Side-chain changes in a minibinder against an ASCH domain-containing protein

Target, an ASCH domain-containing protein from Streptosporangiales: MIADPKHFYRSYTTQELNRLMTSRPAAHVAPRAREMNLYRRYFDLVANGTKTIEVRVQYPNLRNLAVGNHIRFVCGRDDALTRVKRVARYTSFEEMLDAEGPQRVDPTSPRDLQLTNIRHIYGPEKEALGVLAIEIELLDASAS

Starting binder, 63 residues: SEEKERVYQRFLKKMGPYMTPRMIKDVRRNFDRLVAQGVSKEDIEEILKNLMQDIMDRYQPGY

Predicted structure:
Amino acid sequence: MIADPKHFYRSYTTQELNRLMTSRPAAHVAPRAREMNLYRRYFDLVANGTKTIEVRVQYPNLRNLAVGNHIRFVCGRDDALTRVKRVARYTSFEEMLDAEGPQRVDPTSPRDLQLTNIRHIYGPEKEALGVLAIEIELLDASAS
Amino acid sequence: SEEKERVYQRFLKKMGPYMTPRMIKDVRRNFDRLVAQGVSKEDIEEILKNLMQDIMDRYQPGY
């Protein structure tokens, strides 16, 4: 990980921590909007509407991500609210890029550079969890 | 209990670098409440595991 914790922190409120630490199943957290960090380069592409596919791995807490859910992408003090249009699962980043089209993930980088950069973020053990391609629609920009 | 405290300390050691002092205080208060309520060690482990996953989802940027 090369992320600077101070640049990517969103503080939890006391109320958020109280909710997360109830004796209830974690599933009650998943129906609400999620917050996700992006590096500045990719955040700017989401915010200007040219990146429509977000790439993650299939962590357990993402298994209930569904069409219609909201994701608030965060970079520093900036955020961009989006809605999930589609969630697709793949066994590798190569398969995902070939199926989704690298231009929708990052229109500024060629496929092989994207693959290298994704694998630097997620290493091989994380890729083995499975890959998510999340198609997003920007909500809080004047893109209409 | 002593086993529940050990669970908390392992969580804190692993996750402390990703938490602010306020978050650590709030997590400790909630942990103490769960212990006082008689919540099992296994349920506390699950709660902390889910919190860890939520923190990592917010912390680690994607592509």

The site has three parts. Binder helices 2 and 3 lie against a target helix bearing T14, L17, N18 and M21. The end of helix 3 meets target Y12 and the acidic pair E16 and E35. The binder's tail then reaches a pocket lined by target Y42, V105, I118 and I121. All structures and binding changes described here come from a computational model, and none is measured. Each variant is compared with the baseline, the best design so far.

1. The first variant is N50L+Y63R. Binder N50, in helix 3, has no lasting target contact, while the terminal Y63 occupies the pocket and hydrogen-bonds to target D106. After these changes, the binder likely binds far more loosely. The model cannot place it reliably, so its contacts are unknown. A flexible, charged arginine is plausibly a poor substitute for an aromatic ring among these nonpolar side chains.

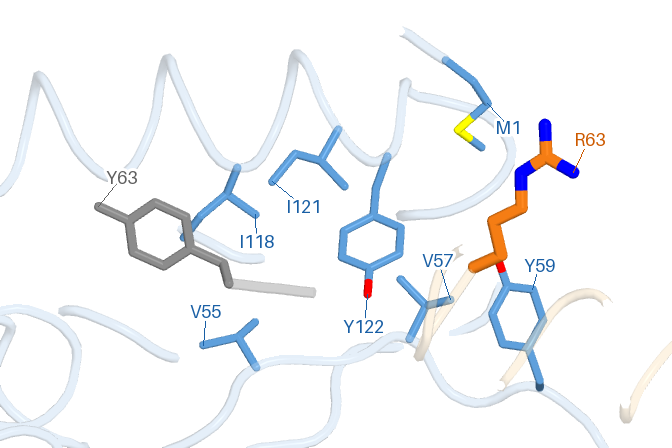
Binder Y63R near target V55, I118, I121 and Y122, with the old side chain gray, the new one orange and target residues blue. Throughout, dashed lines are the polar contacts of just the one model drawn; the discussion ignores those that don't recur across predictions.

2. V27K+F31L alters helix 2, where V27 rests against target L17 and M21, and F31 grazes that same methionine. The pair is evaluated for its effect on binding, and the prediction is strongly unfavorable. No dependable complex emerges. The likelier cause is the lysine, since burying a charge against a hydrophobic patch is costly.

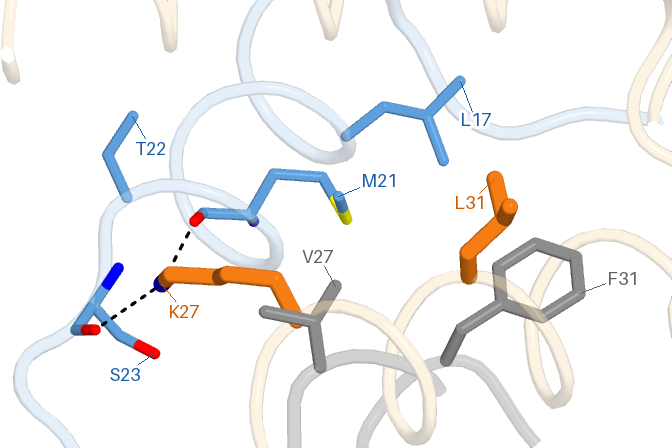
Binder V27K+F31L with target L17, M21, T22 and S23.

3. In D57I+Y59L, helix 3 gives up an aspartate salt-bridged to target R56 and a tyrosine lying against target P5 and Y9. The resulting binder is predicted to be about as tight as the baseline, which stays in place. The isoleucine meets target N61 and L62, and the leucine only brushes target A3, P5 and N37. New packing may offset the lost contacts.

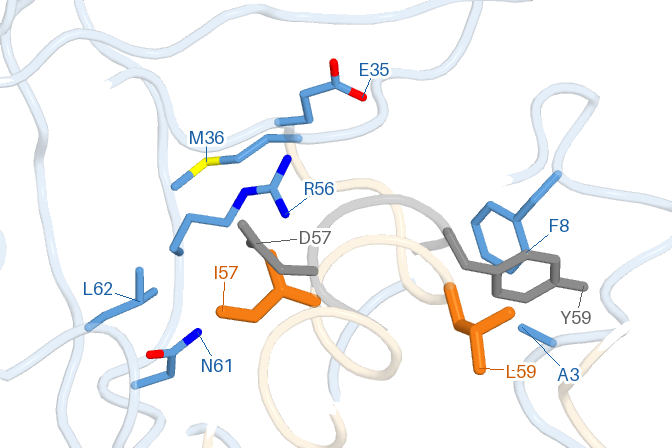
Binder D57I+Y59L with target A3, R56, N61 and L62.

4. Q60Y replaces a tail glutamine that hydrogen-bonds to target Y59 and, through its backbone, to target R56. The expected effect on affinity is detrimental. The tyrosine keeps neither bond and merely skims target R56, while binder R58 loses its hydrogen bond to target Y12. A slender polar side chain seems to fit here better than a ring.

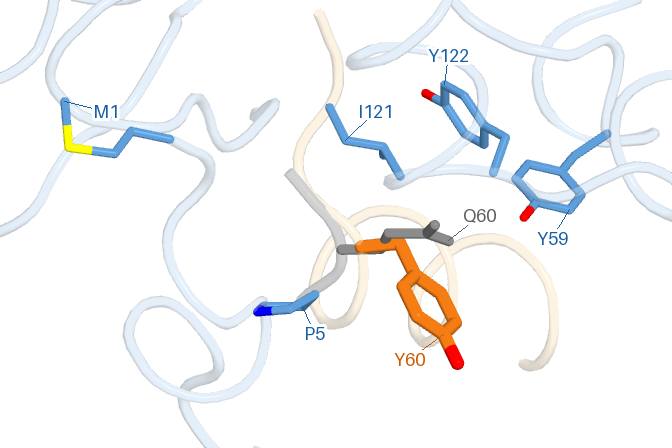
Binder Q60Y with target P5, Y59, I121 and Y122.

5. F31A+D57L removes a ring in light contact with target M21, along with the salt bridge to target R56. For the modelled complex, this variant is roughly affinity-neutral, and it is not kept. The alanine still grazes target M21, and the leucine lies against target M36 and L62. Apparently neither the ring at binder position 31 nor the charge at 57 is essential.

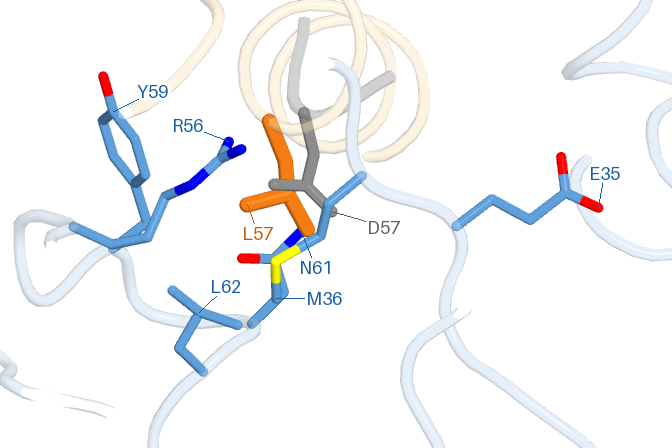
Binder D57L with target M36, R56 and L62.

6. The binder is changed by L48I+Y63H, at a helix 3 leucine that just reaches target M21 and at the pocket tyrosine. What follows for predicted binding is severe impairment. The binder's placement becomes uncertain. Histidine is aromatic but smaller and more polar than tyrosine, and may fill the pocket poorly, though the isoleucine could also contribute.

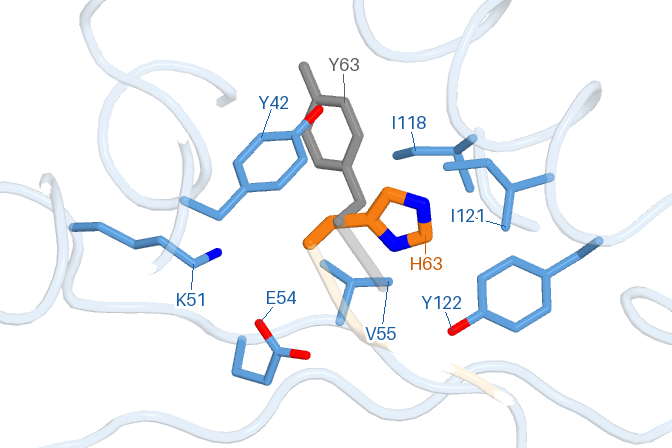
Binder Y63H with target Y42, V55, I118 and I121.

7. L51M+Y63D again replaces the pocket tyrosine, together with a helix 3 leucine seated on target M21. After these changes, the binder likely binds much more loosely. There is no trustworthy structure to inspect, but aspartate would bring a negative charge near target D106 and offer little nonpolar surface. Y63 is the common factor in variants 1, 6 and 7, which implicates it without isolating it.

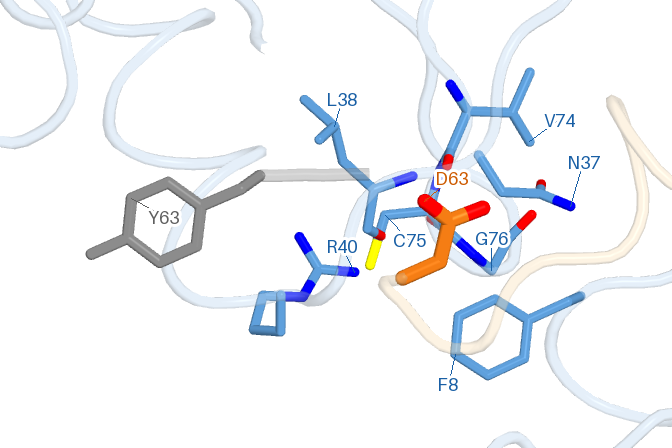
Binder Y63D with target F8, N37, L38 and R40.

8. R58Q changes a helix 3 arginine that forms salt bridges with target E16 and E35 and both touches and hydrogen-bonds to target Y12. The computed call on binding is strongly unfavorable. The model finds no convincing bound arrangement. Glutamine can form hydrogen bonds but is shorter and uncharged, so reach and charge probably matter beside the acidic pair.

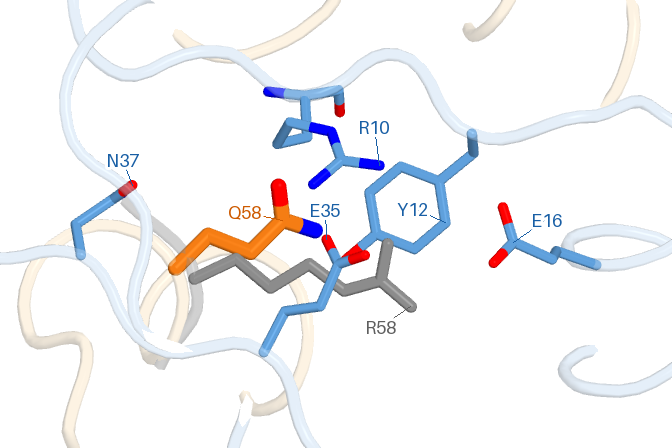
Binder R58Q with target Y12, E16, E35 and N37.

9. P17K+D54E alters a helix 1 proline with no persistent target contact and a helix 3 aspartate hydrogen-bonded to target Y12. The result is predicted to be a looser binder than the baseline. The glutamate keeps the backbone bond to target Y12, but its side chain now meets target L20 and N61. Binder Q60 loses its bonds to target R56 and Y59. The longer acid may disturb this polar network, or losing proline may alter the binder's shape.

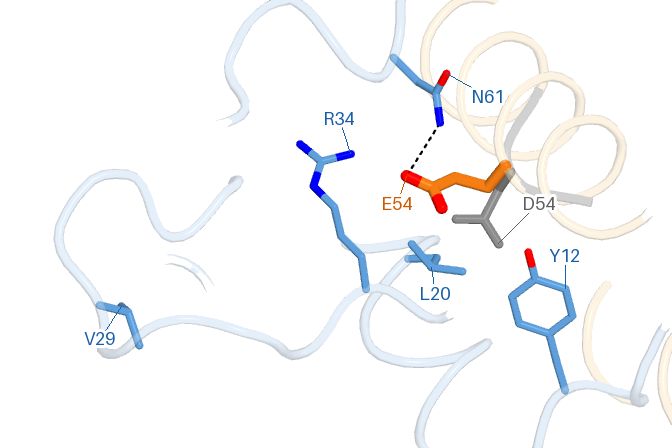
Binder D54E with target Y12, L20, R34 and N61.

10. L51V+D54W changes two helix 3 residues, the leucine on target M21 and the aspartate at target Y12. The expected effect on affinity is beneficial, and this variant becomes the baseline. The valine contacts target L17, L20 and M21. The tryptophan spreads across target Y12, E16, L20 and E35, hydrogen-bonding to the last. Broader packing and the removal of an acid near the acidic pair could both help, and the two changes cannot be credited separately.

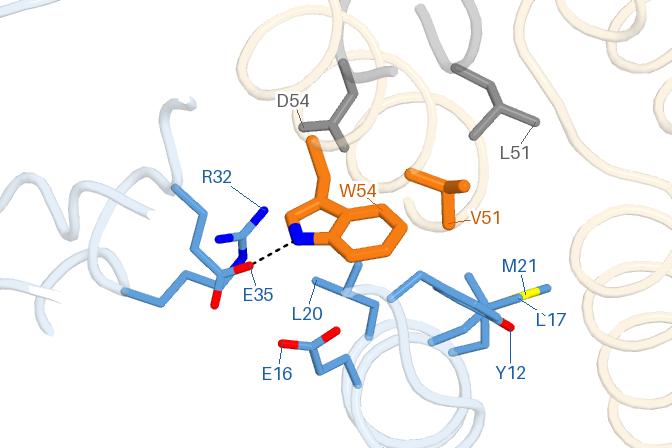
Binder L51V+D54W with target Y12, E16, L17, L20, M21 and E35.

11. Y59A trims a binder tyrosine that now only skims target P5, F8 and Y9. In the modelled complex, this is an affinity-enhancing change, and it is carried forward. The alanine sits against target P5, and binder Y63 gains a backbone hydrogen bond to target E54. Removing an underused ring may let the tail settle, and alanine also suits a helix.

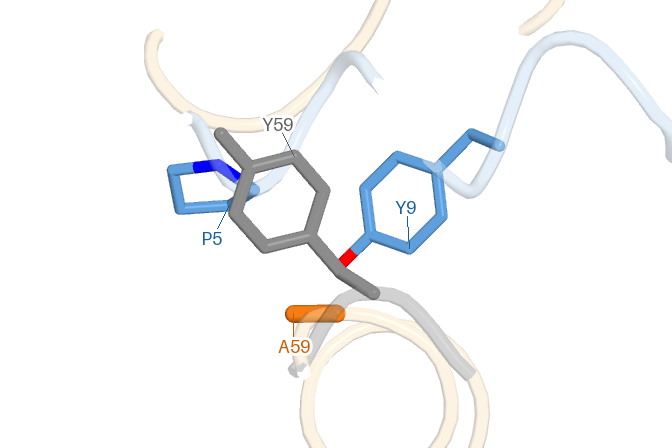
Binder Y59A with target P5 and Y9.

12. The binder is changed by Q53F+R58Q. In the baseline, Q53 of helix 3 hydrogen-bonds to target R34, and R58 still bridges the acidic pair. What follows is a large predicted impairment of binding. The phenylalanine lies against target Y59 and P60. The glutamine bonds to the backbone of target E35 but forms no salt bridges, and binder W54 loses its hold on that glutamate. Given variant 8, losing the arginine is the probable main cause.

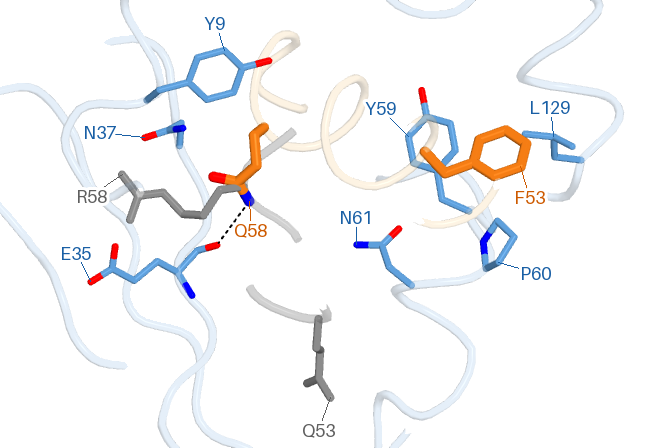
Binder Q53F+R58Q with target Y9, E35, N37, Y59 and P60.

13. M23E+V27L alters helix 2, where the methionine contacts target Y9 and Y12 and the valine contacts target L17 and M21. After these changes, the binder likely binds far more loosely. The glutamate hydrogen-bonds to target T13 instead of covering the tyrosines, and the leucine retains only target M21. Binder R22 and D26 also lose contacts. Added charge, added bulk or both may unseat the helix.

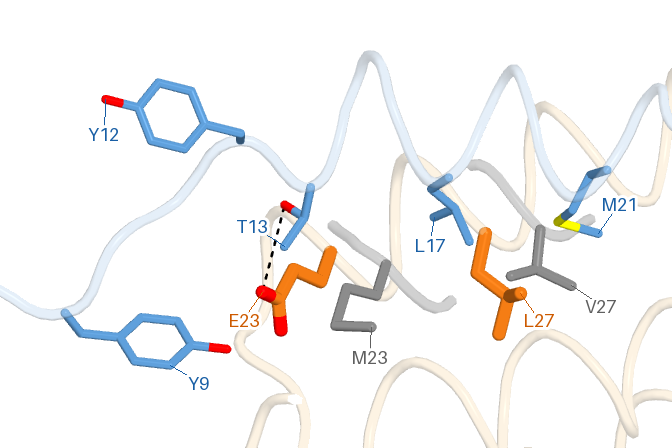
Binder M23E+V27L with target Y9, Y12, T13, L17 and M21.

14. R33Y+R58E replaces a helix 2 arginine that now brushes target N18 and the arginine at the acidic pair. The predicted verdict on binding is strongly unfavorable. The complex is too uncertain to show contacts. A glutamate facing target E16 and E35 would turn attraction into repulsion, a reading consistent with variants 8 and 12.

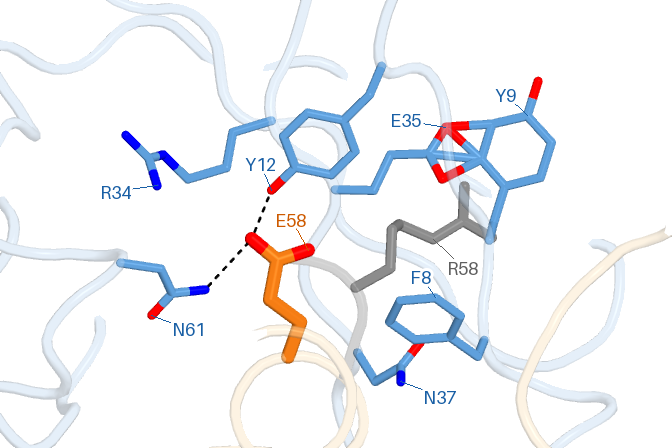
Binder R58E with target Y9, Y12, E35 and N37.

15. F31D+W54A removes two aromatic side chains, one grazing target M21 and the other lying across target Y12, L20 and E35. The result is predicted to be a tighter binder than the baseline, and both changes are kept. The aspartate remains at the fringe of target M21. The alanine touches target Y12 and L20 and makes a backbone hydrogen bond to the former, while binder R58 regains packing against that tyrosine. Bulk at binder position 54 thus seems unnecessary. What tryptophan and alanine share is a lack of negative charge, although F31D may also contribute here.

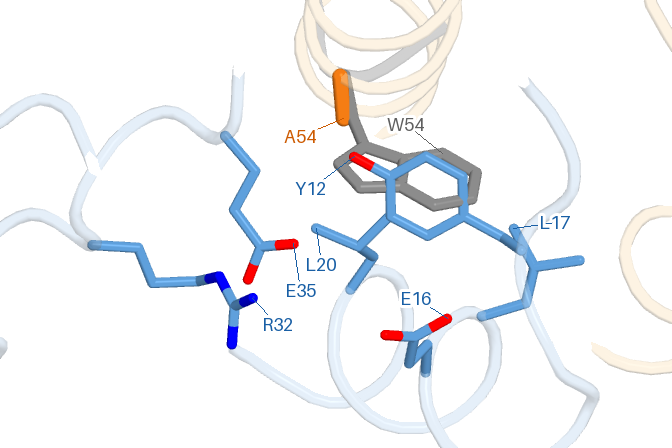
Binder W54A with target Y12, E16, L20 and E35.

16. G16P+P17E changes neighboring helix 1 residues, neither in steady contact with the target. The expected effect on affinity is detrimental. The new residues make no lasting contact either, yet binder V27 loses its packing with target L17, and binder A54 its packing with target Y12. Direct contacts do not explain this, though shifting the proline may distort the fold.

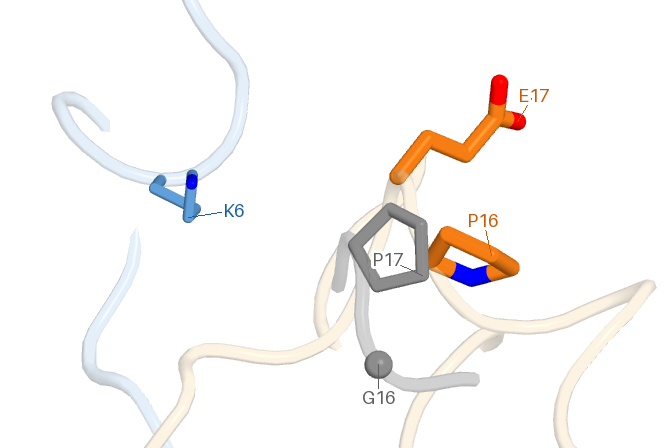
Binder G16P+P17E with target K6.

The best design is variant 15, which carries F31D+L51V+D54A+Y59A relative to the start. It is predicted to bind far better than the starting binder, and its interface is modelled with confidence.

Final binder: SEEKERVYQRFLKKMGPYMTPRMIKDVRRNDDRLVAQGVSKEDIEEILKNVMQAIMDRAQPGY

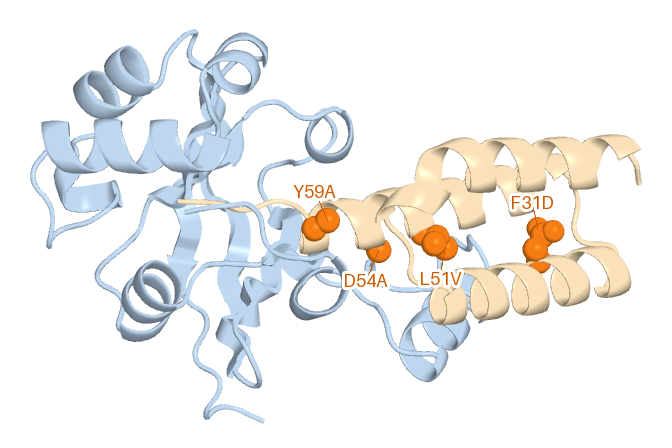
The final complex, with the target pale blue, the binder pale orange and the side chains of F31D+L51V+D54A+Y59A as orange spheres.

Against this target, the predictions favor two anchors on the binder: an arginine at 58 to pair with target E16 and E35, and a tyrosine at 63 to fill the pocket. A single change supports the first, whereas the second is inferred from paired changes. Between them, glutamine at 60 is preferred to tyrosine. Along the target helix and neighboring Y12, the predictions favor modest nonpolar side chains, as in binder M23, V27 and V51, bordered by hydrogen bonds from binder D26, R29 and N30 to target T14 and N18.

The favored designs also have an uncharged residue at binder position 54, where alanine suffices, and a small one at 59. Positions 31 and 57 appear tolerant. The predictions argue against neutralizing or reversing the charge at 58 and, less directly, against replacing the terminal tyrosine, putting charges at 23 or 27, or disturbing the glycine and proline of helix 1.